Designing a nanobody against RsfS

The target is the bacterial ribosomal silencing factor RsfS: MNLTLRDTLAVIAEAVSDKKGTEPVFLDLRGVVDYLDVICITSGETSLQNRAVADRVVERLKNCDIIPLSLQGYEDGSWILLDYGAFVVHVMLPELRSFYRLEELWSEGRLITV

The starting nanobody, numbered sequentially along its chain, is: QVQLVESGGGLVQAGGSLRLSCAASGSLSNLLAMGWYRQAPGKQRELVAAINRGGTTKYADSVKGRFTISRDNAKNTVYLQMNSLKPGDTAVYYCNLEKLSRGALAPYWGQGTQVTVSS

This is the structural model for those sequences.
């Protein structure tokens, strides 16, 4: 019923790939901050694709009894955030991802190969 | 908590200039960007200009070449220099600050300052 962190990230990675999400990055923040274990950042080329990626992630995690605490930005679709508590998933248009440079904000995080 | 205080709006003739200021205070850790949005009567709020942590700027097409965003990091203040103003620039201008709190997006908005451009 409860997946390991590694298994959970694999589910996310597969869901992103299923909907052709691009450049997924997983950052391990354990030991960097107290309340967040992993941040996932990926992109879709359109708001519609971002919503499709987010929907697939939610669907696949729900099949594993993992439900988000909240959703942000879904209706607009340019920057969707899925908040699962221990991890968060950002689905962003490439221009917003480039502008905000989220990976640089948490440069102390370790990349996770999934 | 973040507070944003805008100033510098007002009435100006077409072709004129205004400079908007927005001072940020409070908890500013994990700041992503600051910027300006505007909302004209009957229209949706739209991006005017933004500046990220590294100083990279972006602008709406309708204001490129006329407006300049800049930031004074020591004062946590962003400015919007608005030149060659047109009646179509008439709107309430809102300061925006985007930061992350526990990995989630936390946007903050100022109260807005009116800019009116007469023909």
């Amino acid at each position: 019923m409860n997946l390991t962190l590694r298994d959970t990230l694999a589910v996310i990675a597969e869901a992103v790939s299923d909907k052709k999400g691009t450049e997924p990055v997983f950052l391990d923040l354990r030991g960097v901050v107290d309340y967040l274990d992993v941040i996932c950042i990926t992109s879709g080329e359109t708001s519609l694709q971002n919503r499709a990626v987010a929907d697939r992630v939610v669907e696949r995690l729900k099949n594993c009894d993992i439900i988000p605490l909240s959703l942000q930005g879904y209706e607009d679709g340019s920057w969707i955030l899925l908040d699962y508590g221990a991890f968060v998933v950002h689905v962003m248009l490439p221009e917003l991802r480039s502008f905000y440079r989220l990976e640089e904000l948490w440069s102390e995080g370790r990349l996770i190969t999934v | 908590q973040v507070q944003l205080v805008e100033s510098g709006g007002g009435l100006v003739q077409a072709g004129g200039s205004l400079r908007l200021s927005c001072a940020a205070s409070g908890s500013l850790s994990n700041l992503l960007a600051m910027g300006w949005y505007r909302q004209a009567p009957g229209k949706q709020r739209e991006l005017v200009a933004a500046i990220n942590r590294g100083g990279t700027t972006k602008y709406a097409d309708s204001v490129k070449g006329r407006f300049t965003i800049s930031r004074d990091n020591a004062k946590n203040t962003v400015y919007l220099q608005m030149n060659s103003l047109k009646p179509g620039d008439t709107a309430v201008y809102y300061c925006n600050l985007e930061k992350l709190s526990r990995g989630a997006l936390a946007p903050y908005w100022g109260q807005g300052t009116q800019v009116t451009v007469s023909s």

All structures and binding outcomes described here are computed, not measured.

1. Problem: Binder Asn30 and Arg53 both rest on target Leu105. Arg53 also hydrogen-bonds to the backbone of target Tyr100 and Arg101, close to the latter's positive charge. What does N30G+R53W do? Solution: Predicted affinity is much higher, and this mutant becomes the reference. Gly30 makes no steady contact, while Trp53 keeps the bond to Tyr100 and lies against target Arg101, Glu104 and Leu105. Trading charge repulsion for broad aromatic packing probably helps, though Gly30 may contribute too.

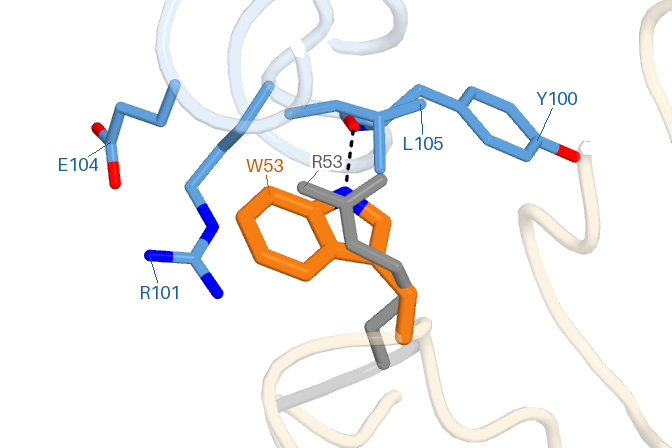
R53W beside target Tyr100, Arg101, Glu104 and Leu105, with the old side chain gray, the new one orange and the target residues blue. Throughout, dashed lines are the polar contacts of just the one model drawn; the text counts only contacts that most of the models share.

2. Problem: Binder Thr57 grazes target Phe99, and binder Gly103 skims target Gln72, Leu81, Asp83 and Val88. How does T57Y+G103A fare? Solution: It is predicted to be neutral, so the reference stays. Tyr57 remains peripheral, Ala103 settles against Asp83 and Val88, and binder Arg102 bonds to the backbone of target Gly85. These additions apparently count for little.

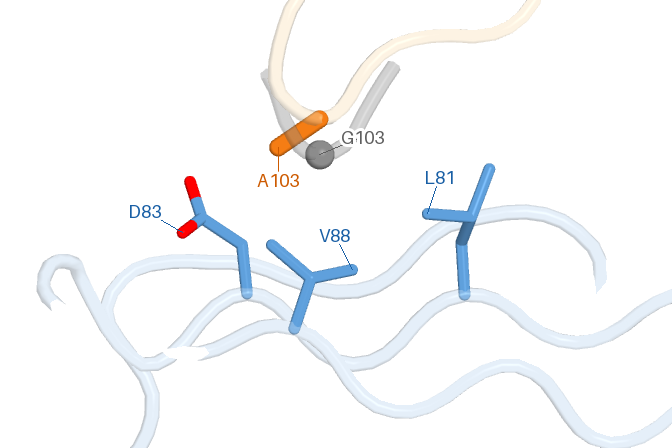
G103A with target Leu81, Asp83 and Val88.

3. Problem: Binder Leu32 nestles among target Trp79, Tyr100 and Leu102, while binder Ala50 meets target Phe99. What follows from L32K+A50W? Solution: The calculation strongly disfavors the pair and finds no reliable binding pose. Plausibly, lysine buries a charge in a hydrophobic patch, tryptophan crowds Phe99, or both.

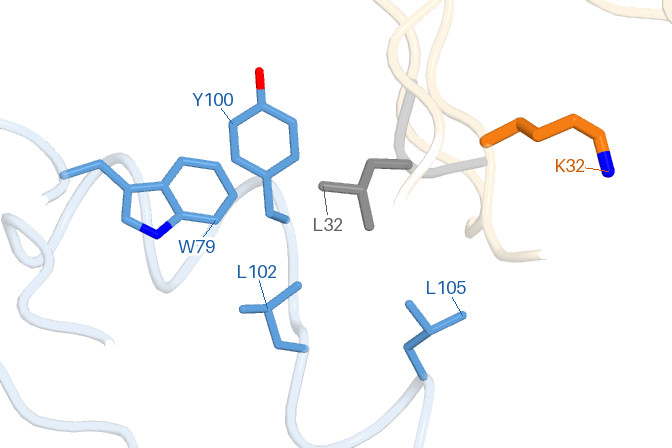
L32K laid onto the earlier design's pose, near target Trp79, Tyr100, Leu102 and Leu105.

4. Problem: In the binder's CDR3 loop, Gly103 and Ala104 only brush target Gln72 and Leu81, with Gly103 also near target Asp83 and Val88. What about G103R+A104R? Solution: It is predicted to improve binding and becomes the reference. Arg103 takes over a salt bridge to Asp83 from binder Arg102, bonds to the backbone of target Tyr35, and packs against target Leu36, Gly85 and Val88. A long chain with a positive tip seems well suited to an acid surrounded by nonpolar residues. Arg104 makes little contact, although its effect is not isolated.

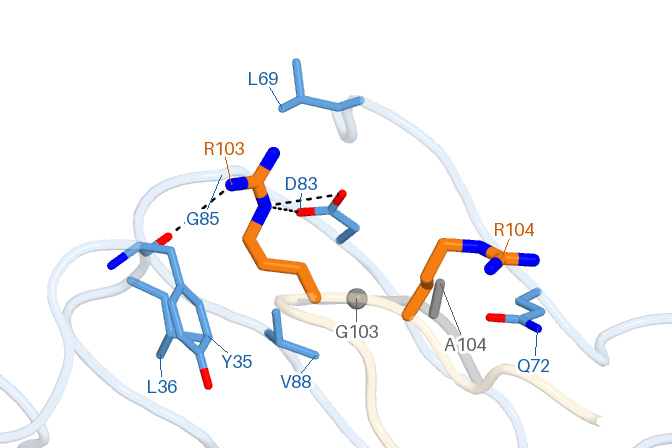
G103R+A104R with target Tyr35, Leu36, Gln72, Asp83, Gly85 and Val88.

5. Problem: Binder Leu100 lightly touches target Leu81, His90, Leu102 and Trp106, and binder Arg104 grazes target Gln72 and Leu81. Binder Leu105 rests on target Trp79 and bonds through its backbone to Gln72. What does L100Q+R104L+L105Q do? Solution: Predicted affinity is much lower. No dependable pose emerges, so contacts cannot explain the drop, though losing both original leucines may cost hydrophobic packing.

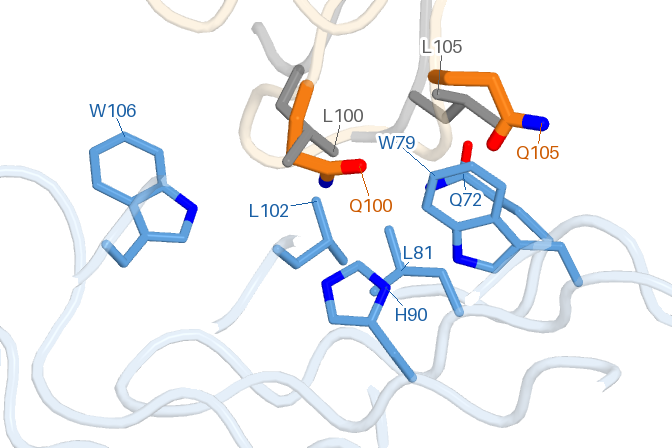
L100Q+L105Q with target Gln72, Trp79, His90 and Trp106.

6. Problem: What if L100Q+L105Q replaces the same binder leucines, near target His90 and Trp79 respectively, while binder Arg104 stays? Solution: This is also predicted to be strongly deleterious, so the loss does not require R104L. Gln100 bonds to His90 and meets target Leu102 and Trp106, but Gln105 leaves Trp79 and loses the bond to target Gln72. Binder Arg103 loses its salt bridge too, suggesting that the whole loop sits less well.

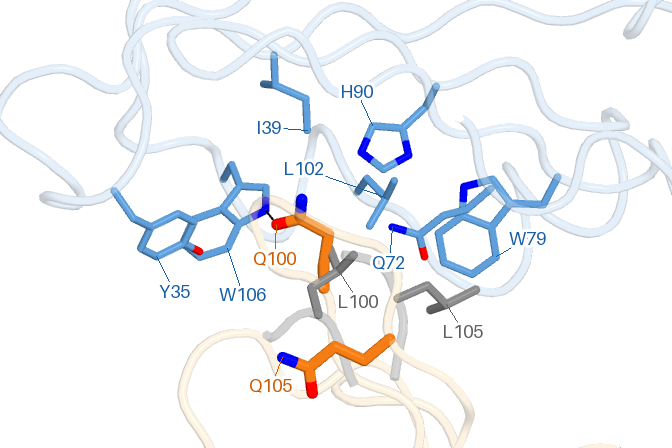
L100Q+L105Q among target Gln72, Trp79, His90, Leu102 and Trp106.

7. Problem: Binder Trp53 covers target Arg101, Glu104 and Leu105, while the binder's own Leu105 lies on target Trp79. How does W53N+L105Q compare? Solution: It is predicted to impair binding severely. Here Gln105 holds on to Trp79 and target Gln72, even adding a bond to the Trp79 backbone, but Asn53 has no lasting contact. The missing aromatic ring is the likelier cause.

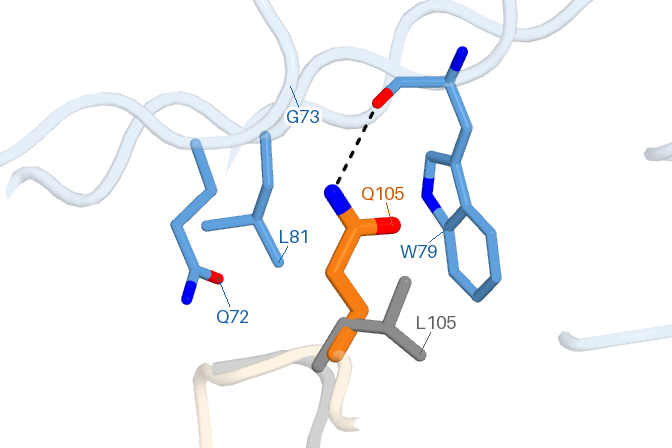
L105Q with target Gln72, Gly73, Trp79 and Leu81.

8. Problem: Binder Ile51 skims target Phe99, binder Trp53 packs around target Arg101, and binder Arg103 pairs with target Asp83. What comes of I51Y+W53Q+R103H? Solution: The mutant is heavily disfavored by the calculation. Tyr51 stays marginal, and Gln53 and His103 both bond to the target backbone. Those bonds apparently cannot make up for reduced packing at position 53 and the lost salt bridge.

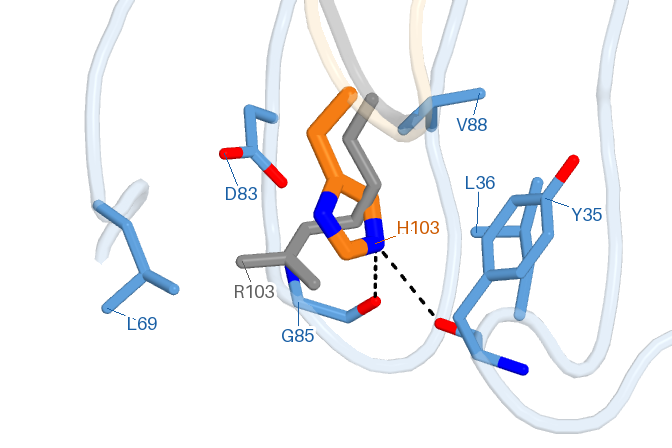
R103H with target Tyr35, Leu36, Asp83, Gly85 and Val88.

9. Problem: Binder Arg103 bridges to target Asp83, and binder Leu105 engages target Gln72 and Trp79. What is the effect of R103W+L105N? Solution: Predicted affinity is lower. Trp103 leans on target Leu81 and Asp83 but offers no complementary charge, and Asn105 has no steady partner. Either loss could account for the decline.

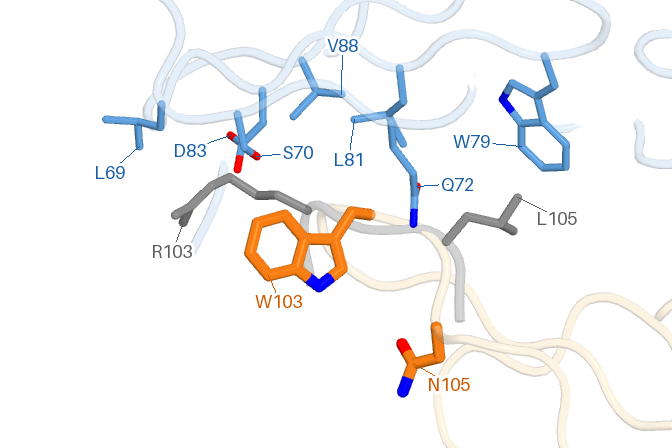
R103W+L105N with target Gln72, Trp79, Leu81 and Asp83.

10. Problem: Binder Lys58 lies along target Phe99, and binder Arg103 reaches target Leu36, Asp83, Gly85 and Val88. How does K58I+R103G fare? Solution: It is predicted to be deleterious. Ile58 preserves the Phe99 contact, whereas Gly103 hardly reaches the target, which points to the loss of arginine's packing and charge.

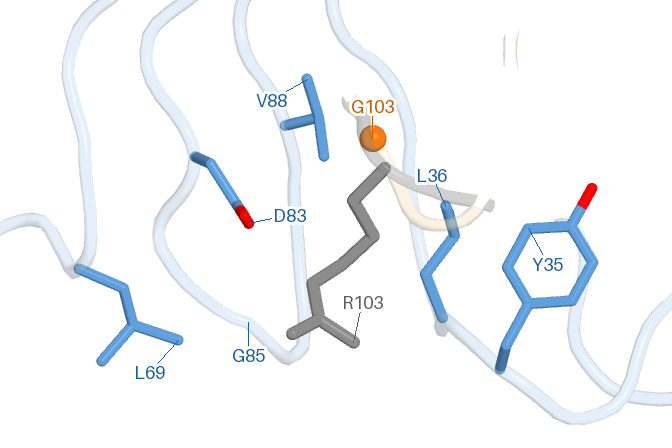
R103G with target Tyr35, Leu36, Asp83, Gly85 and Val88.

11. Problem: Binder Leu32 touches target Trp79, Tyr100 and Leu102, while binder Asn52 and Trp53 bond to the target backbone at Phe99 and Tyr100, respectively. What does L32V+N52Y+W53L do? Solution: Predicted affinity is far lower, and the nanobody cannot be placed with confidence. Reshaping these side chains together may spoil the fit around Tyr100, but no single mutation can be blamed.

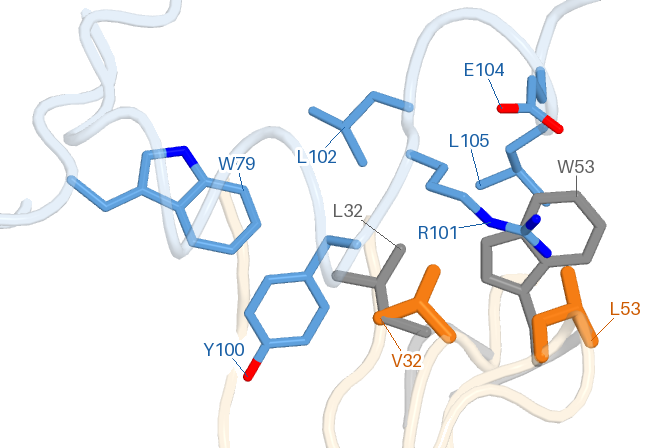
L32V+W53L laid onto the earlier design's pose, near target Trp79, Tyr100, Arg101 and Leu105.

12. Problem: Binder Asn52 and Lys58 both contact target Phe99, with Asn52 bonding to its backbone, and binder Leu105 sits on target Trp79. What about N52D+K58R+L105F? Solution: The calculation strongly disfavors it. Arg58 and Phe105 keep the earlier contacts. Asp52 gains a salt bridge to target Arg101 but loses the backbone bond, and binder Ala33 parts from target Tyr100. Unlike asparagine, aspartate has no side-chain hydrogen-bond donor, which may matter more than the new charge pair.

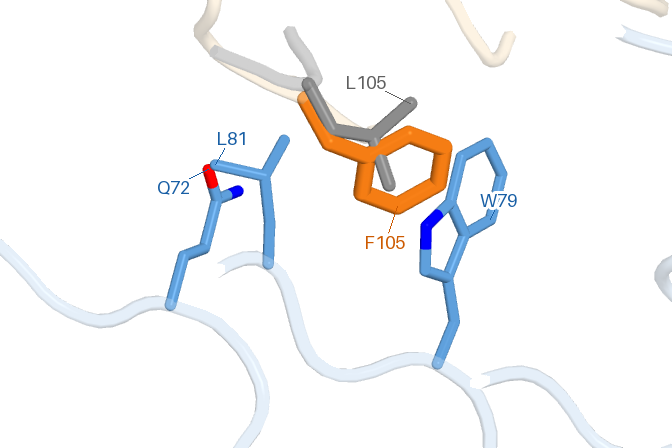
L105F with target Gln72, Trp79 and Leu81.

13. Problem: Binder Ala50 and Lys58 adjoin target Phe99, and binder Leu105 meets target Gln72 and Trp79. What happens with A50F+K58E+L105Q? Solution: It is predicted to impair binding greatly, and the pose shifts. Phe50 contacts target Phe99 and Tyr100, and Glu58 pairs with target Arg101. However, Gln105 disengages and binder Leu32 loses Trp79 and Tyr100. The bulk at position 50 may push the nanobody out of its seat.

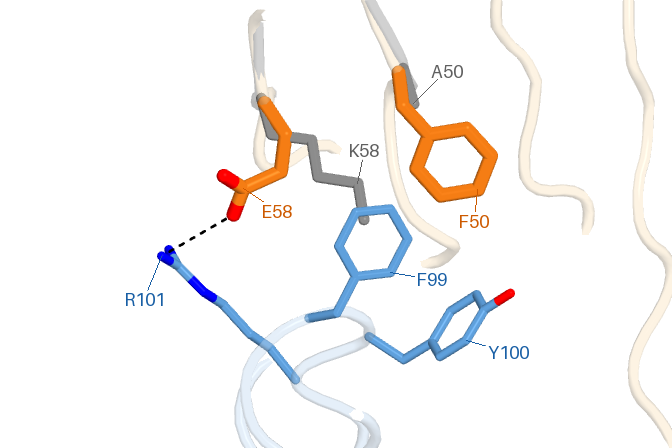
A50F+K58E with target Phe99, Tyr100 and Arg101, the old binder laid onto the new pose.

14. Problem: Binder Trp53 spans target Arg101, Glu104 and Leu105, and binder Leu100 sits loosely by target Leu81, His90, Leu102 and Trp106. How does W53S+L100E compare? Solution: It is predicted to be highly deleterious. Ser53 makes no stable contact, and Glu100 merely brushes target Tyr35, Leu105 and Trp106. Lost packing and an unpaired charge on a nonpolar surface are both plausible costs.

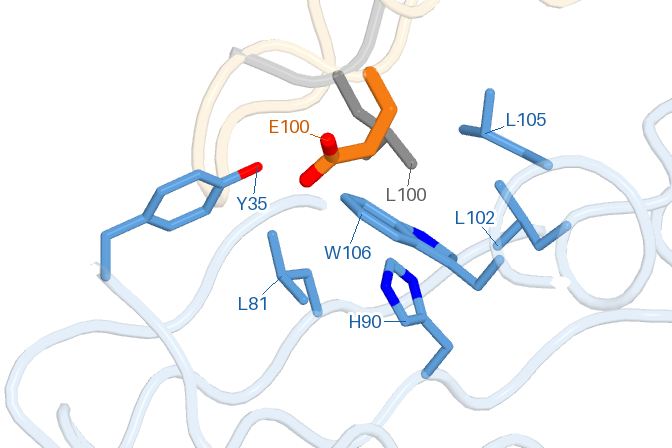
L100E with target Tyr35, His90, Leu105 and Trp106.

15. Problem: Binder Ser101 and Pro107 have no steady target contact, and binder Arg104 only grazes target Gln72 and Leu81. What does S101V+R104L+P107S do? Solution: It is predicted to be beneficial and becomes the reference. Leu104 packs against target Gln72 and Asp83, binder Leu105 reaches Leu81, and binder Glu98 bonds to target Tyr100, although binder Arg103 loses its bond to target Tyr35. Leucine may seat the loop more snugly. Val101 and Ser107 remain off the target but could influence the loop's shape.

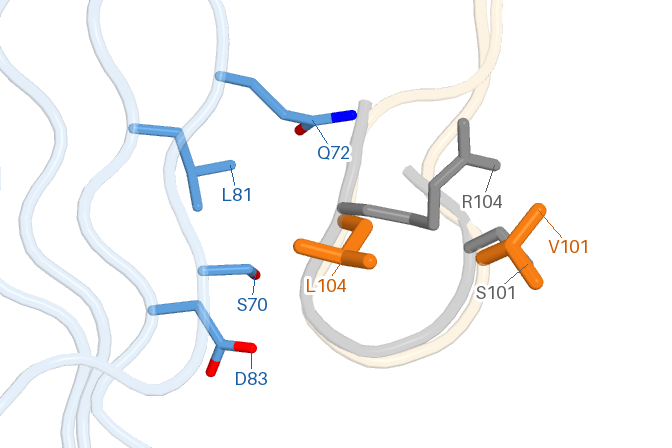
S101V+R104L with target Ser70, Gln72, Leu81 and Asp83.

16. Problem: Binder Glu98 now hydrogen-bonds to target Tyr100, and binder Leu105 rests on target Trp79 and Leu81. What follows from E98I+L105E? Solution: Predicted affinity is lower. Ile98 touches Tyr100 without the hydrogen bond, and Glu105 keeps Trp79 but loses Leu81. The swap seems to put each kind of side chain where the other fits better.

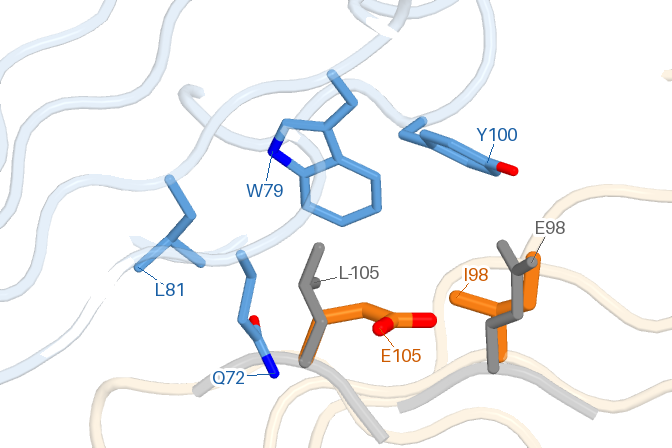
E98I+L105E with target Gln72, Trp79, Leu81 and Tyr100.

17. Problem: Binder Leu32 contacts target Trp79 and Tyr100, binder Leu104 meets target Gln72 and Asp83, and binder Leu105 lies on target Trp79 and Leu81. How does L32I+L104R+L105R fare? Solution: It is strongly disfavored by the calculation. Ile32 and Arg105 retain their partners, but Arg104 loses its packing and binder Glu98 its hydrogen bond. These changes only partly explain so large a drop, and repulsion among consecutive arginines at binder positions 102 to 105 may add to it.

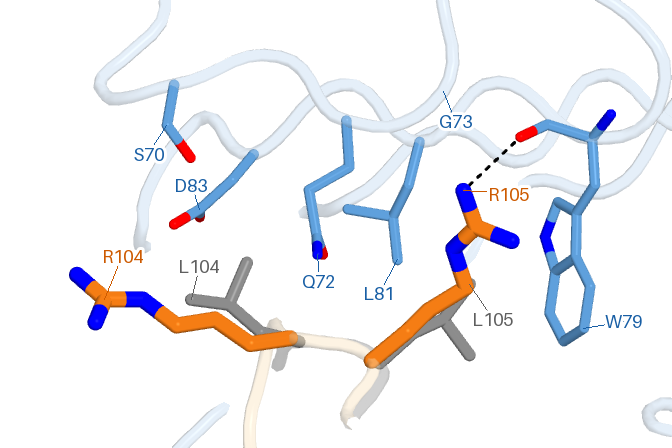
L104R+L105R with target Gln72, Trp79, Leu81 and Asp83.

18. Problem: Binder Trp53 lies across target Arg101, Glu104 and Leu105, and binder Arg103 pairs with target Asp83. What is the effect of W53S+R103G? Solution: Predicted affinity is much lower. Ser53 finds no steady partner, and Gly103 offers only a backbone bond to target His90. The mutant probably gives up an anchor in each of two loops.

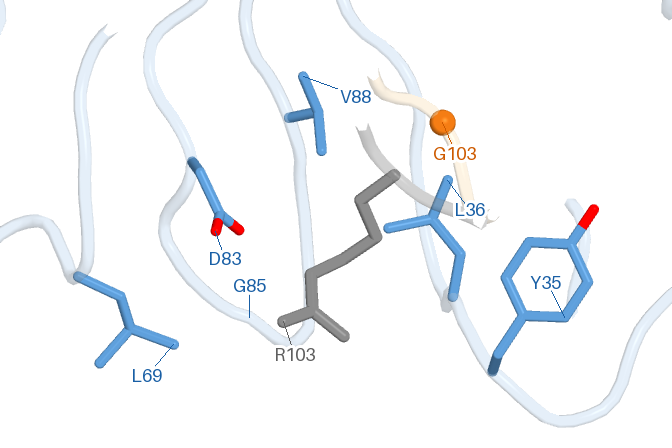
R103G near target Leu36, Asp83, Gly85 and Val88.

19. Problem: Binder Asn52 bonds to the backbone of target Phe99, binder Glu98 bonds to target Tyr100, and binder Leu105 touches target Trp79 and Leu81. What comes of N52Y+E98V+L105M? Solution: It is predicted to impair binding sharply. Tyr52 and Val98 make contact without those hydrogen bonds, Met105 loses Leu81, and binder Trp53 slips off target Arg101. A new salt bridge from binder Lys58 to target Glu95 apparently cannot compensate.

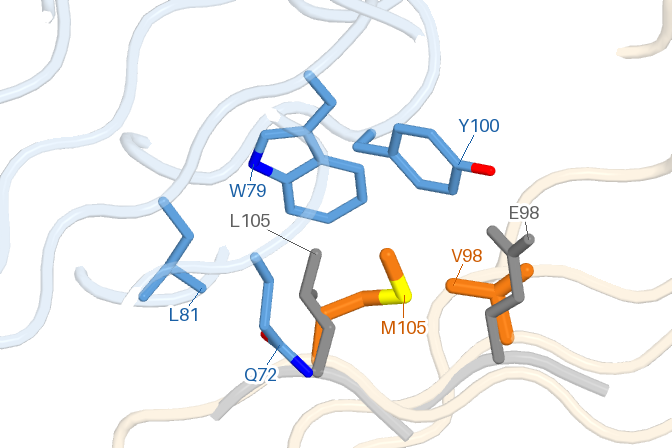
E98V+L105M with target Gln72, Trp79, Leu81 and Tyr100.

The best design is mutant 15, which carries N30G+R53W+S101V+G103R+A104L+P107S relative to the start. Its predicted affinity is much higher than the starting nanobody's, and its interface is modelled with confidence.

Its sequence is: QVQLVESGGGLVQAGGSLRLSCAASGSLSGLLAMGWYRQAPGKQRELVAAINWGGTTKYADSVKGRFTISRDNAKNTVYLQMNSLKPGDTAVYYCNLEKLVRRLLASYWGQGTQVTVSS

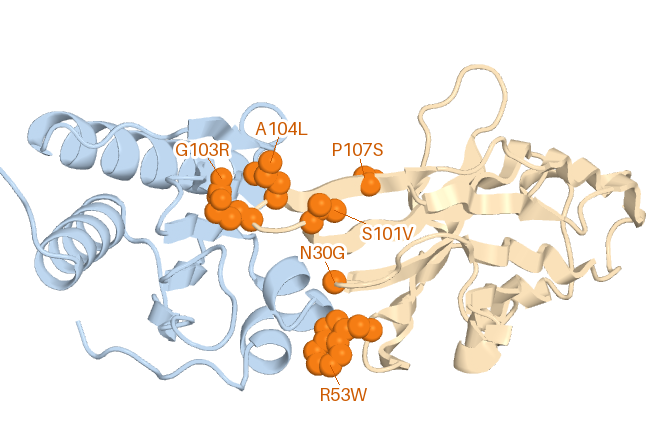
The whole final complex, with the target pale blue, the binder pale orange and the side chains that differ from the start as orange spheres.

So what does RsfS want from a binder? Every mutant combines mutations, so preferences at single positions are inferences. The predictions favor two anchors. One is a large aromatic at binder position 53, where tryptophan covers target Arg101, Glu104 and Leu105. The other is arginine at binder position 103, pairing with target Asp83 while packing against target Leu36 and Val88.

Around target Phe99 and Tyr100, the predictions favor keeping the binder's hydrophobic Leu32, its small Ala33 and Ala50, and the hydrogen bonds of its Asn52 and Glu98. In CDR3 they favor leucines: binder Leu100 by target Trp106, binder Leu104 against target Gln72 and Asp83, and binder Leu105 on target Trp79 and Leu81.

The calculation disfavors mutants that shrink either anchor, add bulk at binder position 50, replace binder Asn52 or Leu105, or put polar side chains at binder positions 32 or 100. Several of these gain a hydrogen bond or salt bridge and still have lower predicted affinity, so a new contact should always be weighed against the fit it displaces.